The starting design was an 85-residue minibinder directed at CcmL, a carbon dioxide concentrating mechanism protein from Gammaproteobacteria.

Target sequence: MILAKVVGHVVATQKCDELRGSNLLLICKLDDQQQPMQNQTWVAIDSVGAGMHDIVLAEEYLALNKDRYRAMSVVAIVENVFRDA

Starting binder sequence: QRVVRAPGLTVTQWRKGGPAVHARIEKQDPAAFRRYFESLGFTEEEIASAAAARRKFRELAERLPEGAELFEFDMSEEVRRAILQ

Predicted structure:
Amino acid sequence: MILAKVVGHVVATQKCDELRGSNLLLICKLDDQQQPMQNQTWVAIDSVGAGMHDIVLAEEYLALNKDRYRAMSVVAIVENVFRDA
Amino acid sequence: QRVVRAPGLTVTQWRKGGPAVHARIEKQDPAAFRRYFESLGFTEEEIASAAAARRKFRELAERLPEGAELFEFDMSEEVRRAILQ
């Protein structure tokens, strides 16, 4: 599971069967200062209706990893992020 | 796809050395959270009981490898029931 930000949408002209009809997002993992991490971007299946710039929780979607591409599922929308005292 | 509001659901991102980040959750997918808890070795009783869940997360946090992340959820009874359905 990762904390990430929606940085784009994916519109593919051809999808594999598992992705057909799904909303696809580009998400980028966030560091402890909520900054996007370099080279930490995935395609994610949206199950919660996340929008551009939303902060989300994403979980690895193992059914799509057989092709050595990591696919994620957006499983929660974050309202706000904070650091504890 | 079943997406529900998650009032009173918060998450703490743990690393070796303690908590780093907290987030409040607006919406979540209970089935995805069920899979996450199962991947961590939670029983249904450990999901259903706040005290049992807290003990399980403490055990996991104590054994957390360097560079690994653990997401601990503070869940209401409503959220726990949604996950167990």
């Amino acid at each position: 599971m990762i904390l990430a930000k929606v940085v784009g949408h994916v519109v593919a002209t051809q999808k594999c069967d598992e992705l057909r009809g799904s909303n696809l997002l580009l998400i980028c993992k966030l560091d402890d200062q909520q900054q996007p991490m370099q080279n930490q971007t995935w395609v994610a299946i949206d199950s919660v209706g996340a929008g551009m710039h939303d902060i989300v929780l994403a979980e690895e979607y193992l059914a799509l990893n057989k092709d050595r591409y990591r696919a994620m599922s957006v499983v929660a929308i974050v309202e706000n992020v904070f650091r504890d005292a | 796809q079943r997406v529900v509001r998650a009032p009173g659901l918060t998450v703490t991102q743990w690393r070796k050395g303690g908590p780093a980040v907290h987030a409040r959750i607006e919406k979540q997918d209970p089935a995805a959270f069920r899979r996450y808890f199962e991947s961590l070795g939670f029983t249904e009783e450990e999901i259903a009981s706040a005290a049992a869940a807290r003990r399980k997360f403490r055990e996991l946090a104590e054994r957390l490898p360097e560079g690994a992340e653990l997401f601990e959820f503070d869940m209401s009874e409503e959220v726990r029931r949604a996950i167990l359905q």

The binder's second strand lay alongside the target's Val75–Phe82 strand, joined to it by backbone hydrogen bonds. Hydrophobic side chains from the binder's strands and first helix covered the target's Met1, Ile2, Leu57, Val75, Ala76 and Val78, while salt bridges reached its Lys29 and Asp32. All structures and effects on binding described here came from computation, not experiment.

## Variant 1: V11L/Q13D/K27R

In the binder, Val11 packed against target Leu57, Gln13 had no stable contact, and Lys27 paired its backbone with target Ile77. Together, these edits were predicted to be detrimental to binding. No reliable pose emerged, so the responsible edit could not be identified.

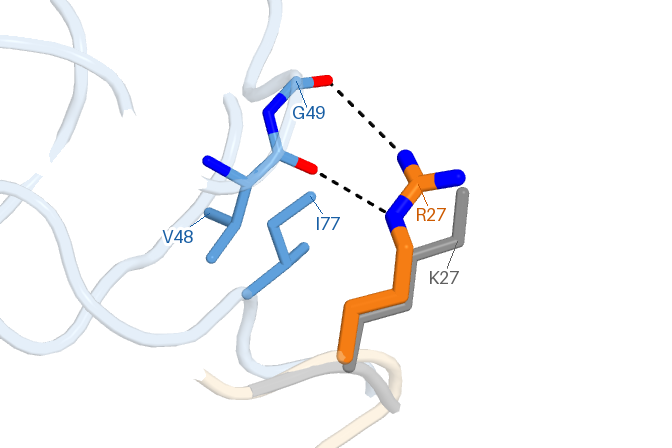
K27R near target Val48, Gly49 and Ile77, with the old side chain gray, the new one orange and target residues blue. In every panel, a dashed line is a polar contact in that particular model; the text follows the consensus of the predictions, so the two can differ.

## Variant 2: R24H/K27F

Both edits lay in the pairing strand, where Arg24 bonded to the backbone of target Glu79 and Asn80, and Lys27 to that of Ile77. Predicted affinity fell below that of the current lead, still the starting design. The placement was uncertain; rings may have fitted poorly where flexible side chains had been.

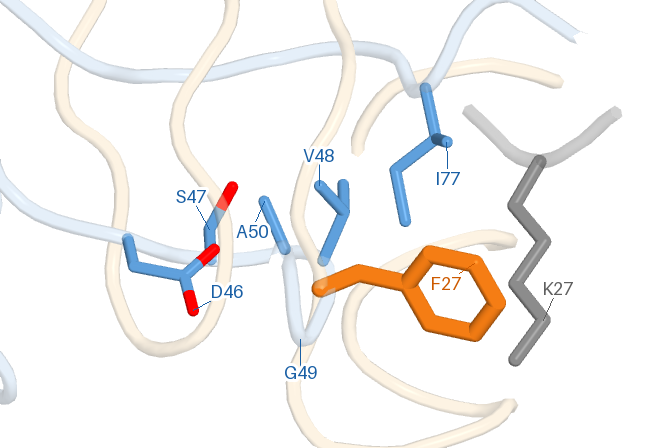
K27F, overlaid on the earlier pose, near target Asp46–Ala50 and Ile77.

## Variant 3: G18R/Q28F/E78A

The binder's Gly18 and Glu78 had no steady contacts, and its Gln28 only grazed target Val48, Val75 and Ala76. This variant far outperformed the current lead in predicted binding and replaced it.

Arg18 formed a salt bridge with target Asp32, Phe28 packed on target Ala76, and Ala78 made no lasting contact. The binder's Ala20 also gained a backbone bond to target Asp84. An aromatic ring plausibly suited the nonpolar patch better than an amide, although this variant could not apportion the credit.

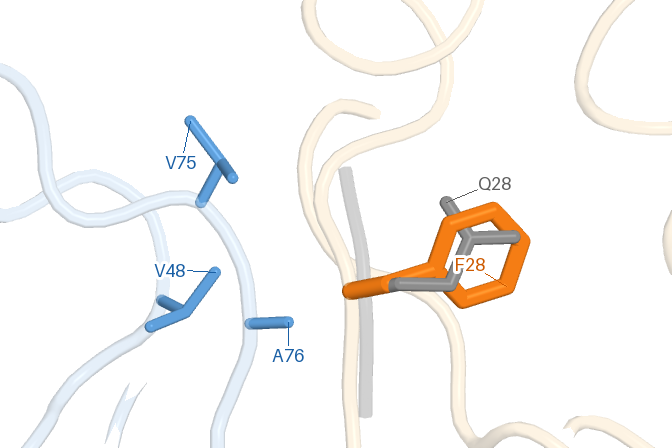
Q28F beside target Val48, Val75 and Ala76.

## Variant 4: D29F/E69P

The binder's Asp29 hydrogen-bonded to target Ser47 and the Val75 backbone, while its Glu69 formed a salt bridge with target Lys29. The edits greatly weakened the modelled interaction, leaving no dependable pose. Both removed a carboxylate with a polar partner, and proline may also have strained its loop.

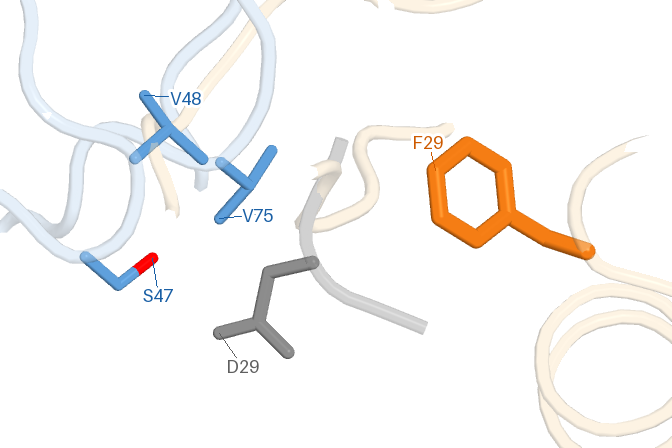
D29F, overlaid on the earlier pose, near target Ser47, Val48 and Val75.

## Variant 5: R15G/K27P/F71I

Arg15 formed a salt bridge with target Asp32, Lys27 paired with target Ile77, and Phe71 covered target Met1, Ile2 and Leu57. The binder was expected to bind far worse after these edits and could not be placed confidently. Proline lacks the backbone NH used in strand pairing, making K27P one suspect.

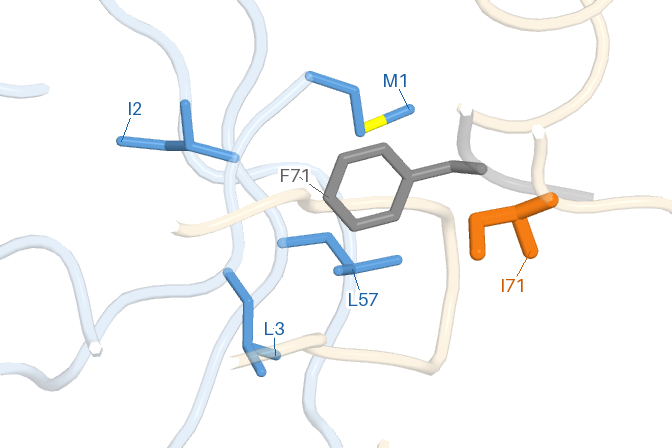
F71I, overlaid on the earlier pose, near target Met1, Ile2, Leu3 and Leu57.

## Variant 6: R2W/F28I/F71W

The binder's Arg2 had no regular partner, Phe28 rested on target Ala76, and Phe71 covered target Met1, Ile2 and Leu57. This combination was predicted to be harmful to binding.

Trp71 kept that packing, reached target Leu3 and hydrogen-bonded to the Met1 backbone. However, Ile28 only skimmed its patch, and Trp2 merely brushed target Ser47. Poorer packing at position 28 may have outweighed any gain from the larger ring at 71.

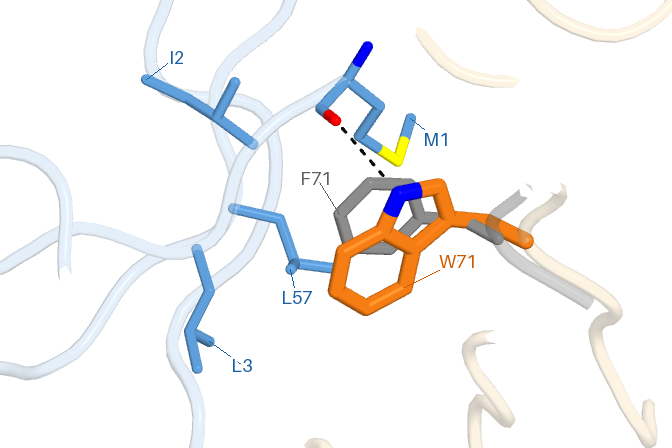
F71W beside target Met1, Ile2, Leu3 and Leu57.

## Variant 7: F28Q/A78E

These edits restored two starting residues, replacing Phe28, which packed on target Ala76, and the noncontacting Ala78. Computed affinity stood below that of the current lead.

Gln28 still reached Ala76, and Glu78 found no partner. Since Arg18 remained, it could not account for the whole earlier gain. Phe28 was the likelier contributor, though an indirect effect of Ala78 was not excluded.

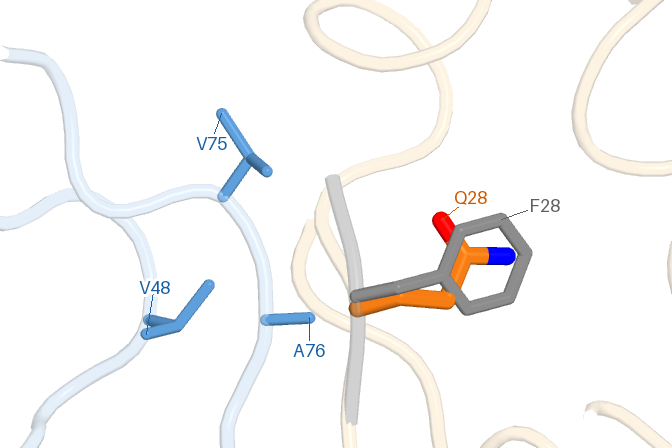
F28Q beside target Val48, Val75 and Ala76.

## Variant 8: A23L/E26P

Within the pairing strand, Ala23 packed on target Val78 and Val81, and Glu26 bonded to the target Ile77 backbone. The variant fell far short of the current lead in predicted binding and had no credible pose. Leucine may have crowded a small space, while proline probably interrupted the pairing.

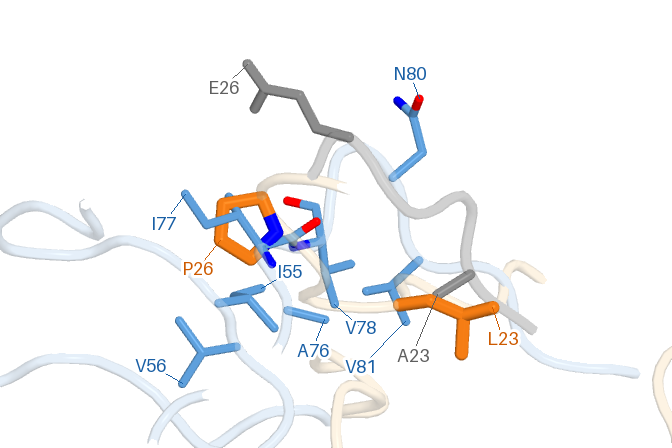
A23L/E26P, overlaid on the earlier pose, near target Ile55, Val56, Ala76–Val78, Asn80 and Val81.

## Variant 9: R18G/A20S/H22N

Arg18 formed a salt bridge with target Asp32, Ala20 bonded to the target Asp84 backbone, and His22 contacted target Phe82 and Asp84. The edits left the modelled interaction about as strong as before, and the current lead was kept.

The salt bridge and both hydrogen bonds to Asp84 disappeared, but Asn22 retained packing and backbone pairing with Phe82. The lost polar contacts therefore seemed to contribute little.

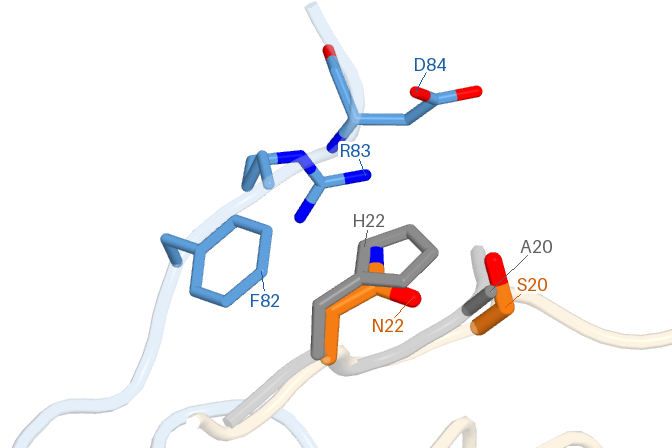
H22N/A20S beside target Phe82, Arg83 and Asp84.

## Variant 10: V21L/A32R

The binder's Val21 lightly touched several target residues, including Leu3, Val81 and Phe82, and its Ala32 packed on target Val75. Predicted binding ended up much worse, with no trustworthy pose. A long, charged arginine may have been ill suited to the close contact with valine, though Leu21 could also have caused crowding.

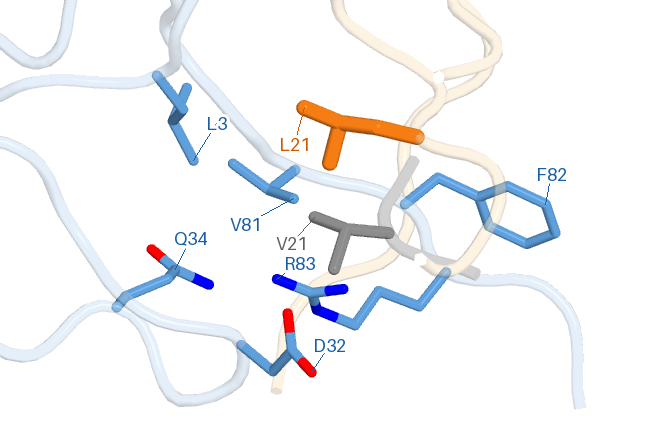
V21L near target Leu3, Asp32, Gln34 and Val81–Arg83.

## Variant 11: R24D/F71K

Arg24 paired with target Glu79 and Asn80, and Phe71 lay on target Met1, Ile2 and Leu57. The pair of edits was predicted to be highly detrimental, and the pose became uncertain. Lysine would have brought charge into a hydrophobic patch, while aspartate, a poor strand former, would have sat near the acidic Glu79.

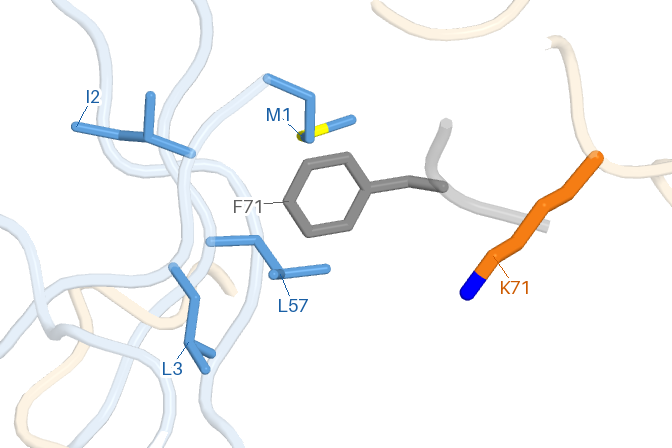
F71K, overlaid on the earlier pose, near target Met1, Ile2, Leu3 and Leu57.

## Variant 12: R15Y/H22I/R24N

Arg15 engaged target Asp32, His22 contacted target Phe82 and Asp84, and Arg24 paired with target Glu79 and Asn80. Expected affinity was roughly level with that of the current lead, which stayed in place.

Tyr15 packed on Asp32, Ile22 packed on target Arg83, and Asn24 kept the backbone bond to Glu79. Pairing with Asn80, Phe82 and Asp84 was lost, suggesting that this end of the interface was adaptable.

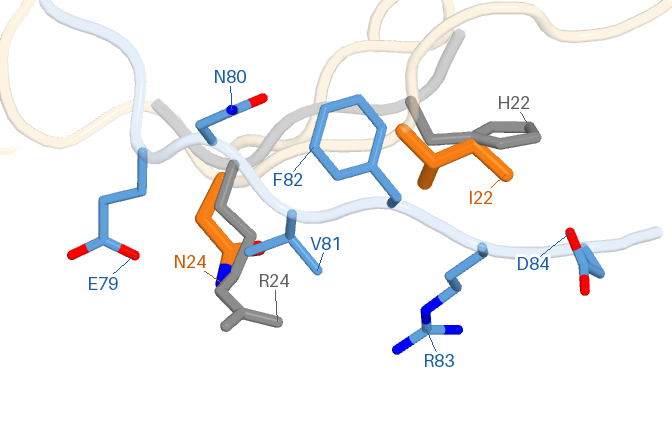
R24N/H22I beside target Glu79–Asp84.

## Variant 13: R24M/I25A/F71Y

Arg24 paired with target Glu79 and Asn80, while Ile25 and Phe71 both packed on target Leu57, the latter also covering Met1 and Ile2. This variant greatly underperformed the current lead in modelled binding and lacked a convincing pose. Alanine may have left a cavity over Leu57, and tyrosine's hydroxyl may have lacked a partner.

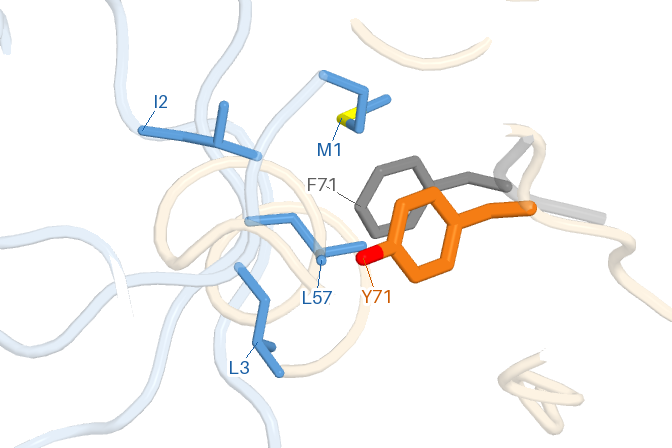
F71Y, overlaid on the earlier pose, near target Met1, Ile2, Leu3 and Leu57.

## Variant 14: Y36F/E69S/F71L

Tyr36 packed on target Met1, Glu69 formed a salt bridge with target Lys29, and Phe71 spanned target Met1, Ile2 and Leu57. These edits weakened the predicted interaction.

Phe36 still contacted Met1, but Ser69 lost the salt bridge and Leu71 reached only Met1. Polar contacts with target Asp32 and Asp84 also vanished. Reduced hydrophobic cover and the missing charge at 69 were both plausible causes.

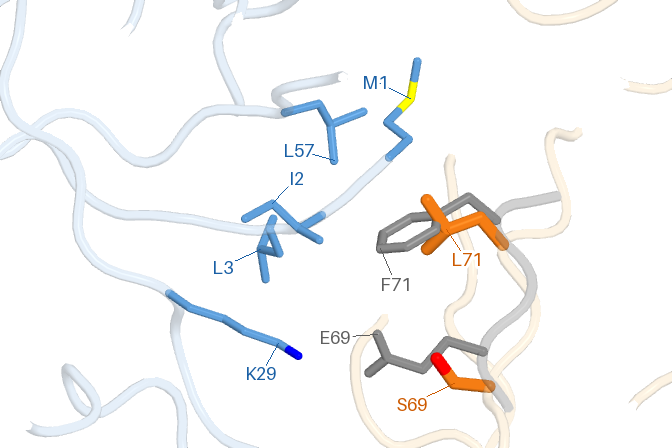
F71L/E69S beside target Met1, Ile2, Leu3, Lys29 and Leu57.

## Variant 15: A20G/A32P

The binder's Ala20 bonded to the target Asp84 backbone, and its Ala32 rested on target Val75. With these edits, the computed binding was worse.

Pro32 kept the Val75 contact, whereas Gly20 lost its partner. Glycine may have loosened the loop, or proline may have disturbed the first helix.

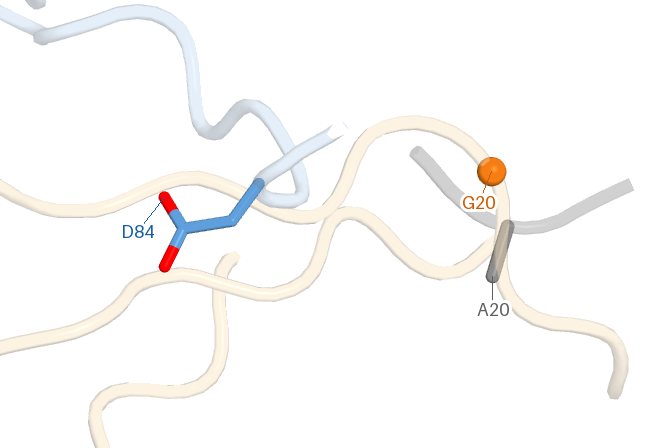
A20G near target Asp84.

## Variant 16: I25T/Y36M

Ile25 packed on target Leu57, and Tyr36 on target Met1. The combination was predicted to be strongly unfavorable, and no firm placement was found. Threonine kept isoleucine's branching but was smaller and polar, so the result again suggested a need for hydrophobic bulk at 25. Losing the ring at 36 may also have mattered.

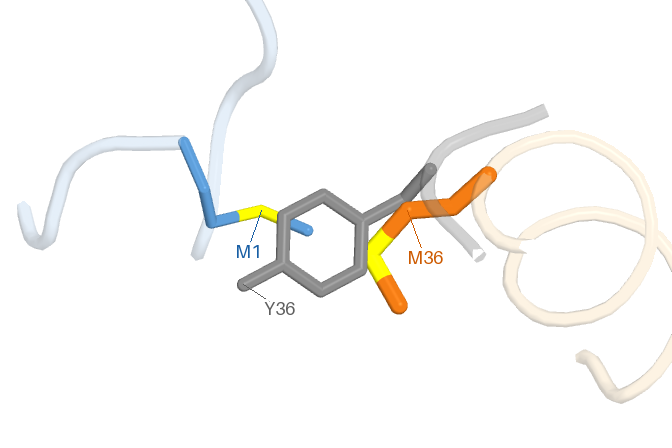
Y36M, overlaid on the earlier pose, near target Met1.

## Variant 17: A20G/K27M

Ala20 and Lys27 made backbone bonds with target Asp84 and Ile77, respectively. Modelled affinity dropped below that of the current lead.

Met27 preserved the pairing and packed on Ile77, but Gly20 and the binder's His22 lost their hydrogen bonds to Asp84. Because variant 9 had tolerated losing those bonds, loop flexibility or removal of the lysine charge seemed the likelier explanation.

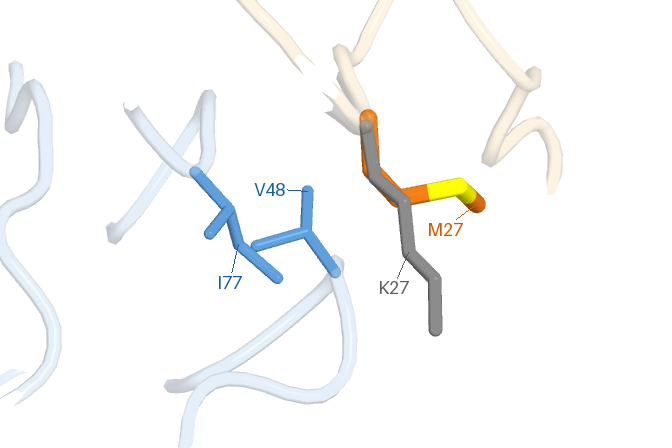
K27M beside target Val48 and Ile77.

## Variant 18: A20P/E26H

Ala20 bonded to the backbone of target Asp84, and Glu26 to that of target Ile77. The variant outperformed the current lead in predicted binding and took its place.

His26 kept the pairing and added packing on Ile77, while the binder's Lys27 gained a hydrogen bond to the target Val48 backbone. Pro20 only brushed target Arg83 and Asp84. Proline may have stiffened the loop, and histidine removed a negative charge near target Glu79, but neither edit was tested alone.

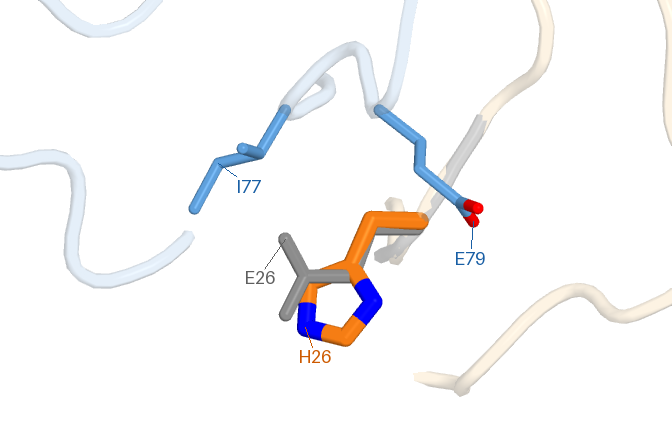
E26H beside target Ile77 and Glu79.

## Variant 19: R24M/K27E/D29A

Arg24 paired with target Glu79 and Asn80, Lys27 contacted target Val48 and Ile77, and Asp29 bonded to target Ser47 and Val75. The edits were predicted to weaken the interaction.

Backbone pairing survived at all three positions, but Glu27 lost the bond to Val48 and Ala29 the bond to Ser47. Those side-chain bonds probably helped, and the added negative charge at 27 may have been unwelcome near target Asp46.

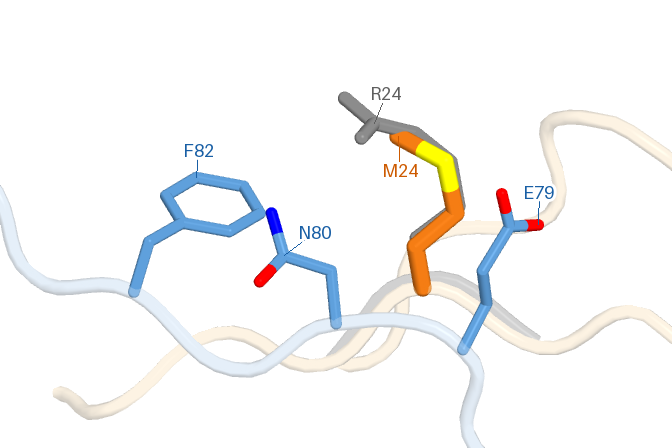
R24M beside target Glu79, Asn80 and Phe82.

## The final design

The best design was variant 18, carrying G18R/A20P/E26H/Q28F/E78A. It was predicted to bind far better than the starting design, with a confidently modelled interface.

Final binder sequence: QRVVRAPGLTVTQWRKGRPPVHARIHKFDPAAFRRYFESLGFTEEEIASAAAARRKFRELAERLPEGAELFEFDMSEAVRRAILQ

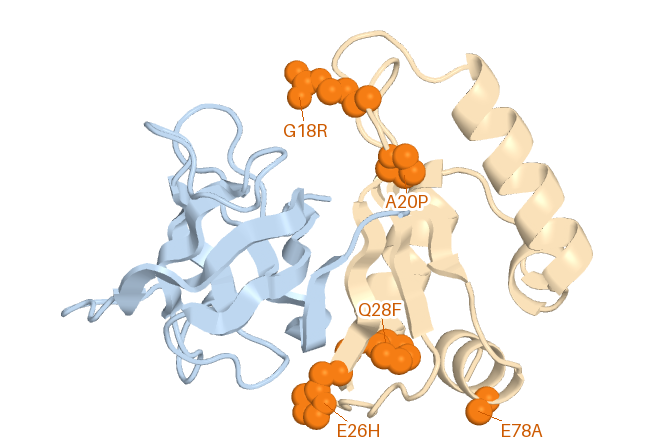
The final complex, with the target pale blue, the binder pale orange and side chains changed from the start shown as orange spheres.

The predictions favored a binder strand paired along the target's Val75–Phe82 edge and supported by hydrophobic packing. Because edits came in groups, individual preferences remained inferences. The preferred binder had isoleucine at 25 over target Leu57, phenylalanine at 28 on Ala76, an aromatic residue at 36 on Met1, and phenylalanine at 71 across Met1, Ile2 and Leu57. Small side chains suited binder positions 23 and 32, facing target Val78 and Val75.

Around this core, the models favored the binder's His26 against target Ile77, Lys27 reaching the Val48 backbone, Asp29 bonding to Ser47, and Glu69 opposite Lys29. Binder positions 15, 18, 22 and 24 tolerated some substitution, and proline suited the loop at 20. The features to avoid were proline within the pairing strand, glycine at 20, bulk at 23 or 32, and smaller or more polar side chains at 25 and 71.